# Antibody replacements against a DUF2023 domain-containing protein

The target is a DUF2023 domain-containing protein from Alphaproteobacteria.

Target sequence: MGQSAELNSATLQIFNHHLYELSKGMRPLALMTMTAEAAAPVIARLQGRGIAHYVHEACPDRVNVVFGSRLAVKAVQRFLVGPLCELSAEHDFMLGILLGYDREMQCERYLGRCGEGTGASVELASAPPLALAADQTVLVS

Starting antibody Fv, with each chain numbered sequentially: VH: DVQLQESGPSLVKPSQTLSLTCSVTGDSISSPYWSWIRKFPGNRLEYMGYVYYNGNIYYNPSLKSRISITRDTSKNQYYLDLNSVTTEDTATYYCANYPWAYWGQGTLVTVSA VL: DIVLTQSPATLSVTPGNSVSLSCRASQSVFNLFHWYQQKSHESPRLLIKYNANRASGIPSRFSGSGSGTDFTLSINSVETEDFGMYFCQQGLVINKTFGGGTKLEIK

Folding the sequences together gives this model.
């Protein structure tokens, strides 16, 4: 039927890198931010490979395509139902760990959001980190 | 807690500008989406546009030449201006918040000579 | 524009029975899909967001299912307060279009 294979080279390279890391078991979940138009060919490739996925609205014209293990995707879709900046400290932590981010940095981020009384408390933005590039999927704390 | 209320004229003449205000109480308009939606006679709903929390404005392309949405965060209000109206613009106008969980009561605007 | 086609236009049901309302999108909207209820003289009310997530305060008899282009709102054991209009909406693109509606009425 309708086949959406119109990925640009850079997006395809990033997508294949995520697939590689998932296949090696380096992390159970990947996230790619893209336009709604670019999402169709990415989703088609995920469907063709039987890879679980979930689409989340990042902002009005961009989506986050979340994909990987069936259990990780199912867990995330229960709470990733609104803006990333409105995630609880717990859900933000769960997402970062599942995406394979630096665990120590995620713990520090979590404790800062909980208001731990270390005297080093930071008013961390609850909004997602700004993307370093349009198709970047790594969150920066 | 969060309440939205539309205000403005209920009657507007053809070729004039329709101007509406949405007043928000119980929370800040810094949430992701503050939108205008209208319902035509015959139960057809049409998304008109929204202001995103960062101030960016997004319009329904079919209205882009005639529509303006603005906001005033100090008054916790956002606004709709629809230029050059015709009788086809007669509808109930709603303001609503993401993901459209909070809606105003709606205001019927009739465009008639 | 993404066109959403709701069927049937009118659905008559006896309270206590279960029903399913259909919405079909002209292209895939993935899971970026929402359902609303509007009773006479009221504003629309969000029922289901992102295809399957019930909004706050919505009874468990309401559920959403489907994906891509075909979506279903299910109401188990319809109650008298459930009669009214039901609308679907896609959230994928900037022009967030609505379906034409299904009227749920007493049989």
């Amino acid at each position: 039927m309708g086949q959406s294979a119109e990925l640009n080279s850079a997006t395809l390279q990033i997508f294949n890198h995520h697939l590689y890391e998932l296949s090696k078991g380096m992390r159970p979940l990947a996230l790619m931010t893209m336009t709604a138009e670019a999402a169709a060919p990415v989703i088609a490739r995920l469907q063709g490979r039987g890879i679980a996925h979930y689409v989340h609205e990042a902002c009005p014209d961009r989506v986050n395509v979340v994909f990987g293990s069936r259990l990780a995707v199912k867990a995330v879709q229960r709470f990733l139902v609104g803006p990333l900046c409105e995630l609880s400290a717990e859900h933000d932590f769960m997402l970062g760990i599942l995406l394979g981010y630096d665990r120590e940095m995620q713990c520090e981020r979590y404790l800062g959001r909980c208001g731990e009384g270390t005297g080093a408390s930071v008013e961390l933005a609850s909004a997602p980190p700004l993307a370093l590039a349009a198709d970047q999927t790594v969150l920066v704390s | 807690d969060v309440q939205l209320q539309e205000s403005g004229p209920s009657l507007v003449k053809p070729s004039q500008t329709l101007s509406l205000t949405c007043s928000v109480t119980g929370d800040s308009i810094s949430s992701p989406y503050w939108s205008w939606i209208r319902k035509f006679p015959g139960n057809r709903l049409e998304y008109m546009g929204y202001v995103y929390y960062n101030g960016n404005i997004y319009y329904n392309p079919s209205l882009k030449s005639r529509i303006s949405i603005t906001r005033d965060t100090s008054k916790n209000q956002y606004y709709l201006d629809l230029n050059s109206v015709t009788t086809e613009d007669t509808a109930t106008y709603y303001c609503a918040n993401y993901p459209w969980a909070y809606w105003g009561q709606g205001t019927l605007v009739t465009v008639s000579a | 524009d993404i066109v959403l086609t709701q069927s049937p236009a009118t659905l008559s049901v006896t309270p206590g029975n279960s029903v399913s309302l259909s919405c079909r999108a002209s292209q895939s909207v993935f899971n970026l899909f929402h359902w609303y209820q509007q009773k006479s003289h009221e504003s629309p009310r969000l029922l289901i967001k992102y295809n399957a997530n019930r909004a706050s305060g919505i009874p468990s008899r309401f559920s959403g299912s489907g994906s891509g282009t075909d979506f279903t709102l299910s109401i188990n054991s319809v109650e008298t307060e459930d009669f009214g209009m039901y609308f679907c909406q896609q959230g994928l693109v900037i022009n967030k279009t609505f379906g034409g509606g299904t009227k749920l009425e007493i049989k």

Nothing here is measured: every structure and every effect on binding is a computed prediction.

## The light chain and the target's strands

Put simply, L:p.Asn31Val/L:p.Lys96Ile (L: marks the binder's light chain, H: its heavy chain) is predicted to make this binder stick far less tightly. At the start, L:Asn31 in CDR-L1 rests against target Tyr54 and Val55 and hydrogen-bonds to the Val55 backbone, while L:Lys96 in CDR-L3 forms a salt bridge with target Glu57. Neither hydrocarbon side chain can supply such polar bonds, a plausible reason why the candidate has no reliable docked position.

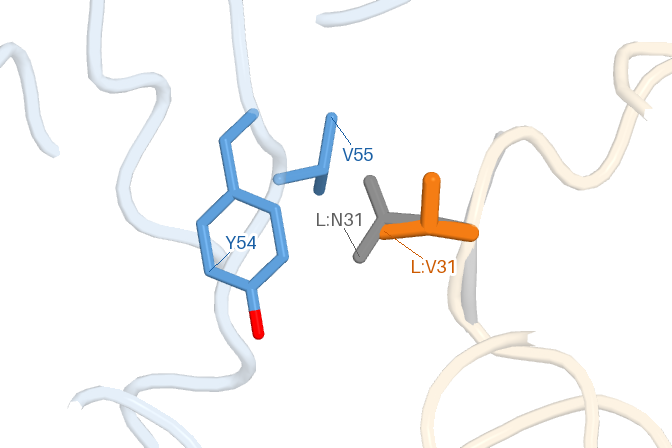
L:p.Asn31Val laid onto the earlier pose near target Tyr54 and Val55, with the old side chain gray, the new one orange and target residues blue. These views use one predicted model apiece and draw its polar contacts as dashes; some don't hold up in repeat predictions, and the text doesn't count them.

With L:p.Phe30Leu/L:p.Tyr50Gln, the binder may well bind far less avidly, according to the model. L:Phe30 in CDR-L1 lies against target Ala39, Ala40, Ile43 and Val55, a hydrophobic patch spanning helix and strand, and L:Tyr50 in CDR-L2 meets target Val81. The candidate cannot be placed with confidence. Losing both rings probably removes useful nonpolar surface, though their shares cannot be separated.

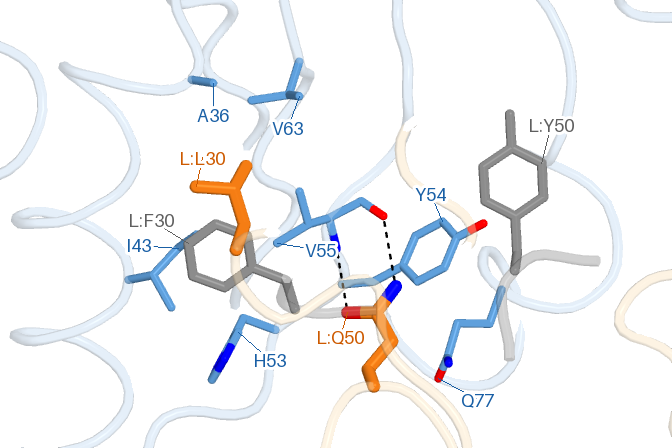
L:p.Phe30Leu/L:p.Tyr50Gln, with target residues including Ala36, Ile43, Tyr54 and Val55.

The predicted binding call for L:p.Phe30Tyr/L:p.Lys96Met is a large loss. L:Tyr30 keeps target Ile43 and Val55 but leaves both alanines, perhaps because its hydroxyl suits that patch poorly. L:Met96 touches target Pro60 but has no charge to pair with Glu57. L:Leu32 and L:Tyr50 now meet Glu57, while H:Pro32 loses target Pro83 and H:Tyr58 loses Pro60. The starting design remains the best design so far.

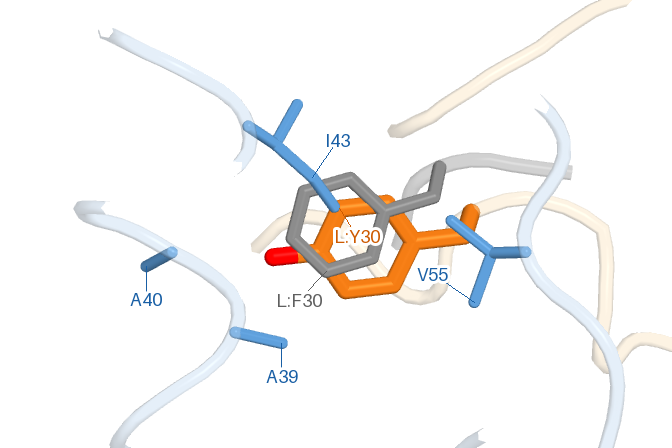
L:p.Phe30Tyr beside target Ala39, Ala40, Ile43 and Val55.

## Around the target's Pro60 loop

Put simply, H:p.Tyr58Asp/L:p.Asn53Val makes this binder stick less tightly in the prediction. H:Tyr58 in CDR-H2 rests on target Pro60, whereas aspartate puts a negative charge near target Asp61, where repulsion is likely. L:Asn53 in CDR-L2 only grazes target Gln77, Arg78 and Val81, and valine makes no lasting contact. New contacts, including a hydrogen bond from L:Lys96 to the Pro60 backbone, evidently do not compensate.

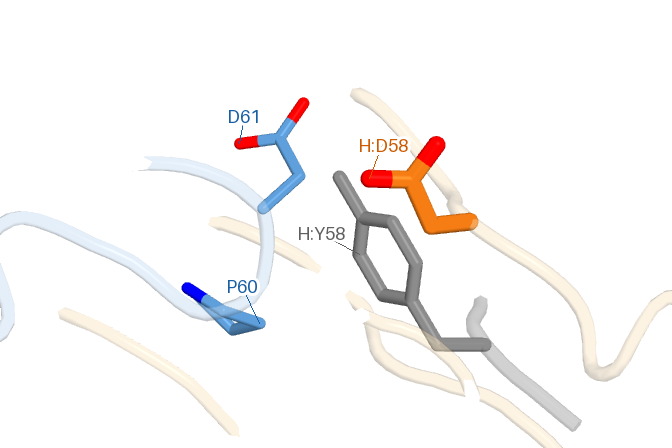
H:p.Tyr58Asp beside target Pro60 and Asp61.

With L:p.Ala52Ile/L:p.Ile94Val, the binder is expected to bind more avidly. In CDR-L2, L:Ala52 makes no lasting contact, while the longer isoleucine just reaches target Gln77. In CDR-L3, L:Ile94 lies against target Asp61, and the shorter valine settles against Pro60, arguably a better partner for a nonpolar group. L:Leu32 also gains target Glu57. Neither replacement can be credited alone, and both carry forward in the best design so far.

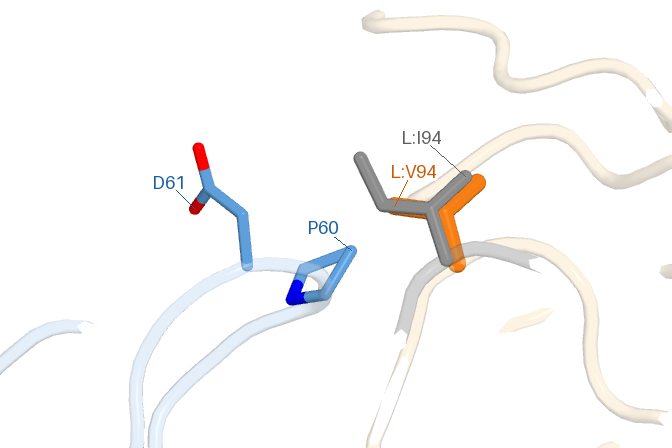
L:p.Ile94Val beside target Pro60 and Asp61.

The computed binding call for H:p.Tyr33Gln/H:p.Tyr50Phe is a loss. H:Tyr33 in CDR-H1 hydrogen-bonds to target Glu57 and lies against both Glu57 and Pro60, but glutamine merely brushes Glu57. H:Phe50 in CDR-H2 preserves the tyrosine's contact with Pro60, so position 33 is the likelier cause. Elsewhere, L:Tyr50 gains a hydrogen bond to the target Val81 backbone, and H:Pro32 loses target Glu86.

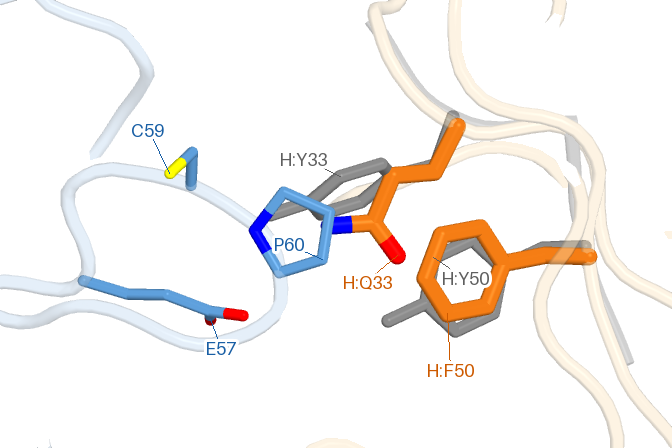
H:p.Tyr33Gln/H:p.Tyr50Phe beside target Glu57, Cys59 and Pro60.

## CDR-L1 and CDR-L2

Put simply, L:p.Phe30Ile/L:p.Asn53Arg is modelled to make this binder stick far less tightly. Branched isoleucine replaces the flat ring on the target's Ile43 patch, and a long, charged arginine replaces L:Asn53, which now rests against target Val81. No dependable pose emerges. Leucine, tyrosine and isoleucine at L:30 all accompany large losses, suggesting a preference for phenylalanine, although each comes with a second replacement.

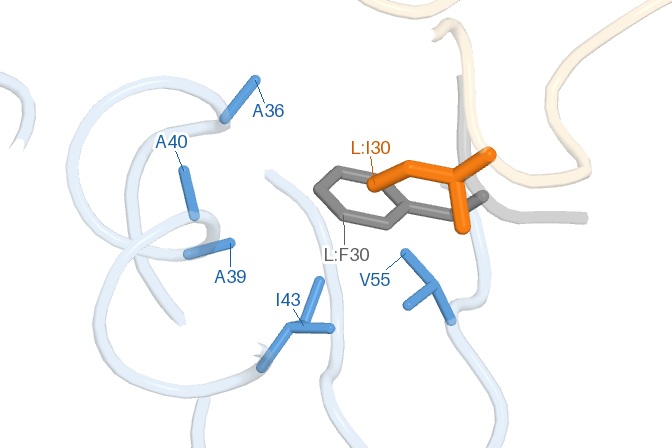
L:p.Phe30Ile beside target Ala36, Ala39, Ala40, Ile43 and Val55.

With L:p.Leu32Val/L:p.Asn53Leu, the binder may well bind far less avidly, as modelled. L:Leu32 in CDR-L1 spans target Val55 and Glu57, but the shorter valine reaches only Val55. L:Leu53 contacts target Gln77 in place of the asparagine's Val81. Poorer coverage of the strand and of Val81 may contribute, though these modest changes do not fully explain so large a drop.

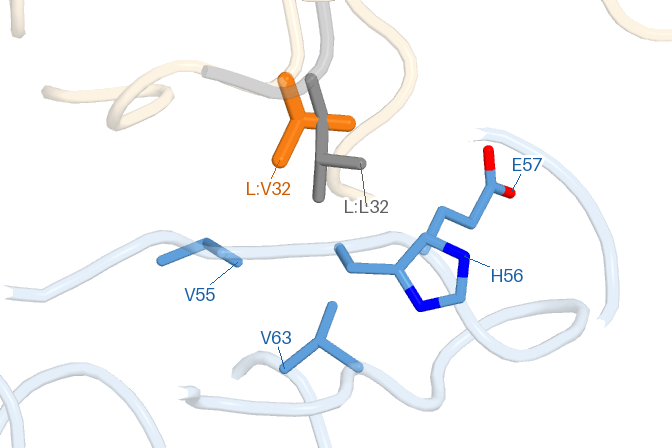
L:p.Leu32Val beside target Val55, His56, Glu57 and Val63.

## The heavy-chain loops and the target's 81–86 stretch

The predicted binding call for H:p.Asn54Ser/H:p.Trp100Leu is a loss. Neither H:54 in CDR-H2 nor H:100 in CDR-H3 holds a contact with the target, before or after, so the contacts offer no explanation. An effect on the binder's own loop structure is conceivable.

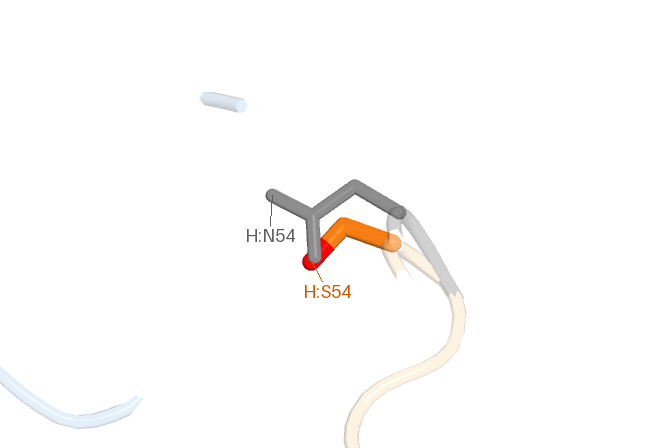
H:p.Asn54Ser, with no target residue close enough to be drawn.

Put simply, L:p.Asn31Phe/L:p.Tyr50Trp is predicted to make this binder stick far less tightly. L:Asn31 bonds to the target Val55 backbone, and L:Tyr50 now lies against target Tyr54 and Val81. Both replacements add bulk near Tyr54, and the model cannot settle on a pose. Crowding is possible, and phenylalanine, like valine earlier, lacks the polar group that position 31 seems to need.

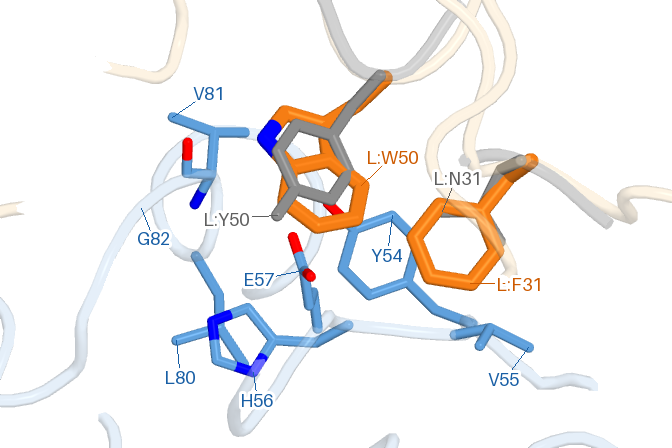
L:p.Asn31Phe/L:p.Tyr50Trp laid onto the earlier pose, with target residues including Tyr54, Val55 and Val81.

With H:p.Pro32Gly/L:p.Tyr50Leu, the binder is expected to bind far less avidly. H:Pro32 in CDR-H1 touches target Glu86, a contact that glycine loses. L:Leu50 keeps target Val81 but gives up Tyr54. The pose shifts: H:Tyr52 trades target Cys59 for a hydrogen bond to Asp61, and H:Tyr58 leaves Pro60. A more flexible heavy-chain loop and the missing light-chain ring could each unsettle the fit.

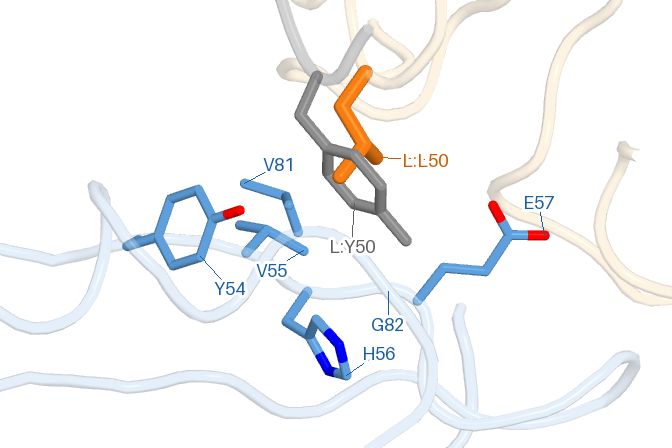
L:p.Tyr50Leu, with target residues including Tyr54, His56 and Val81.

The computed binding call for H:p.Ile57Thr/H:p.Pro99His is a gain. H:57 in CDR-H2 has no lasting target contact in either form. H:Pro99 in CDR-H3 has none either, but histidine lays its ring against target Pro83, and framework residue L:Lys49 gains a hydrogen bond to the target Val81 backbone. These additions plausibly outweigh H:Tyr58 leaving target Pro60 and H:Asp27 approaching the like-charged target Glu86. The histidine's own share is untested, and both replacements join the best design so far.

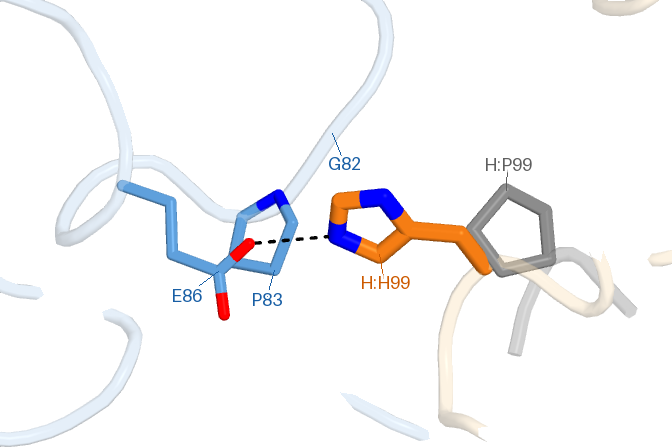
H:p.Pro99His beside target Gly82, Pro83 and Glu86.

## Around target Glu57

Put simply, L:p.Leu32Phe/L:p.Gly91Lys makes this binder stick far less tightly in the model. L:Leu32 now fits against target Val55, Glu57 and Val63, and L:Gly91 in CDR-L3 grazes Glu57. Lysine could in principle pair with that glutamate, yet the candidate finds no trustworthy position. Two larger side chains may simply not fit here. With the earlier valine result, this hints that L:32 suits a leucine-sized group.

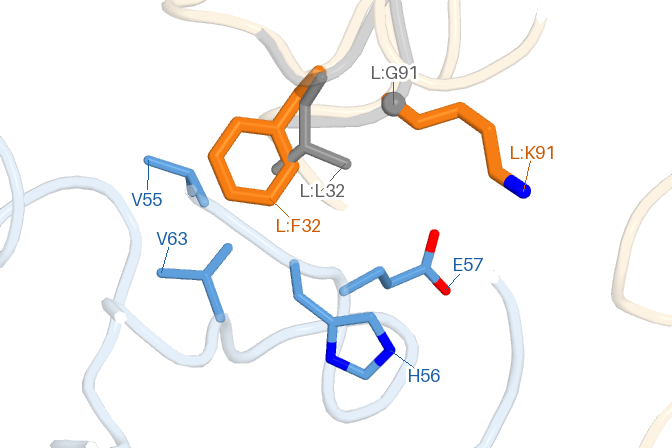
L:p.Leu32Phe/L:p.Gly91Lys laid onto the earlier pose near target Val55, His56, Glu57 and Val63.

With L:p.Tyr50Asp/L:p.Gly91Asn, the binder may well bind far less avidly, by this prediction. L:Tyr50 now touches target Tyr54, His56 and Val81 and hydrogen-bonds to the Glu57 backbone. Aspartate offers only a hydrogen bond to Tyr54. L:Asn91 bonds to Glu57, which glycine only brushes, but L:Leu32 loses Glu57 and L:Lys49 loses its bond to Val81. The new polar bonds apparently cannot replace a well-seated ring.

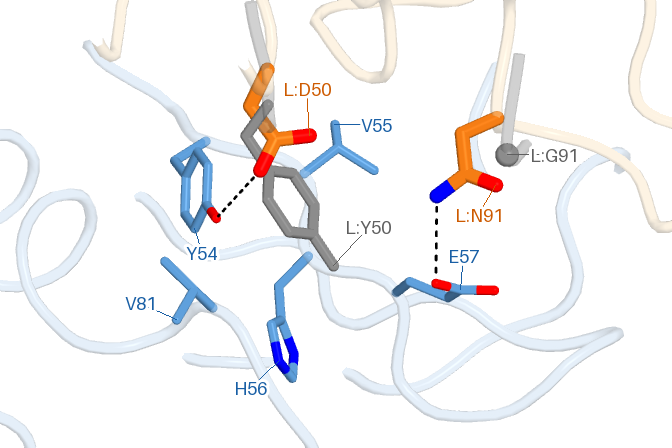
L:p.Tyr50Asp/L:p.Gly91Asn beside target Tyr54, Val55, His56, Glu57 and Val81.

## CDR-H2, CDR-H3 and the light-chain loops

The predicted binding call for H:p.Tyr53Gly/L:p.Asn31Asp is essentially no change. H:53 in CDR-H2 holds no target contact either way. L:Asp31 loses some packing against target Val55 but keeps Tyr54 and the hydrogen bond to the Val55 backbone. Aspartate resembles asparagine in shape and can accept hydrogen bonds, which may be why it is tolerated. Neither replacement is carried forward.

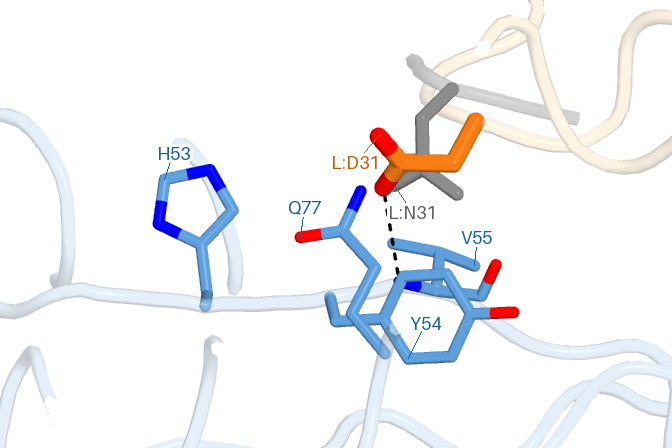
L:p.Asn31Asp beside target His53, Tyr54, Val55 and Gln77.

Put simply, H:p.Trp100Phe/L:p.Ala55Leu is predicted to leave this binder sticking about as tightly as before. Neither H:100 nor L:55 in CDR-L2 keeps a target contact, yet the pose shifts. H:Tyr98 gains target Pro60 and the L:Val94 backbone bonds to target Asp61, while H:Tyr33 loses its bond to Glu57 and H:Pro32 leaves Pro83. These changes seem to cancel. Set beside the leucine candidate, this weakly suggests that H:100 prefers an aromatic ring. The best design so far is unchanged.

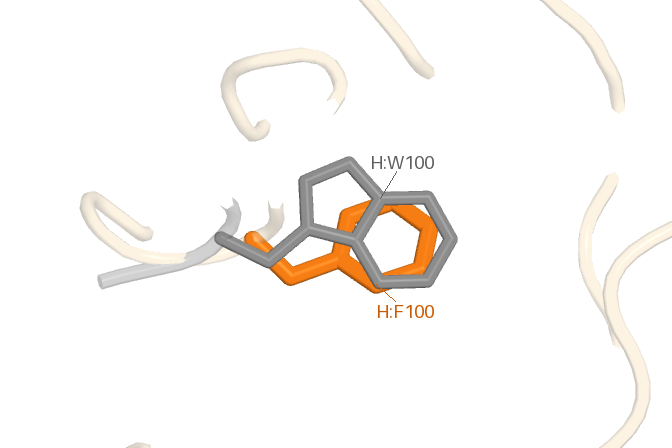
H:p.Trp100Phe, with no target residue close enough to be drawn.

## What this target wants from a binder

The best design overall carries H:p.Ile57Thr/H:p.Pro99His/L:p.Ala52Ile/L:p.Ile94Val. It is predicted to bind far better than the starting design, with a confidently modelled interface.

Final sequence: VH: DVQLQESGPSLVKPSQTLSLTCSVTGDSISSPYWSWIRKFPGNRLEYMGYVYYNGNTYYNPSLKSRISITRDTSKNQYYLDLNSVTTEDTATYYCANYHWAYWGQGTLVTVSA VL: DIVLTQSPATLSVTPGNSVSLSCRASQSVFNLFHWYQQKSHESPRLLIKYNINRASGIPSRFSGSGSGTDFTLSINSVETEDFGMYFCQQGLVVNKTFGGGTKLEIK

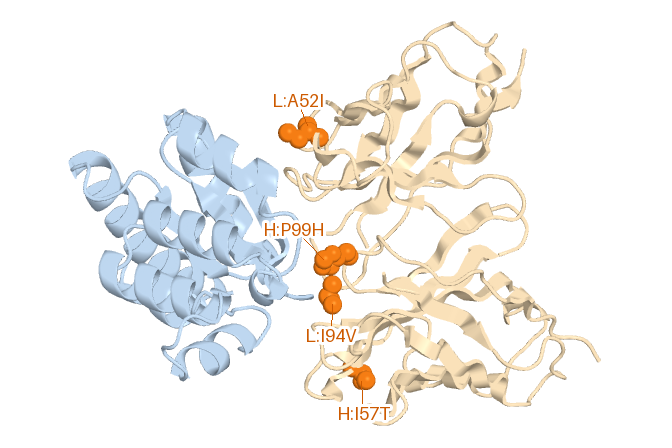
The whole final complex, with the target pale blue, the binder pale orange and side chains that differ from the start as orange spheres.

Every candidate changes two positions, so single-residue preferences are inferences. Along the target's 54–57 strand, the predictions favor phenylalanine at L:30 against Ala40, Ile43 and Val55, and asparagine or aspartate at L:31 for the Val55 backbone bond. They also favor leucine at L:32 and tyrosine at L:50, which links Tyr54 and His56 to Val81. Target Glu57 is best served by a positive L:Lys96 and a hydrogen-bonding H:Tyr33.

At target Pro60, the predictions favor the rings of H:Tyr33, H:Tyr50 and H:Tyr52 with the compact L:Val94. The improvements also bring contacts at the rim, with L:Ile52 against target Gln77 and H:His99 against Pro83, while L:Lys49 and L:Asn53 cover Val81.

The predictions argue against exchanging the rings at L:30, L:50 or H:33, resizing L:32, enlarging L:Gly91, putting nonpolar side chains at L:31 or L:96, and placing an acid at H:58 beside target Asp61.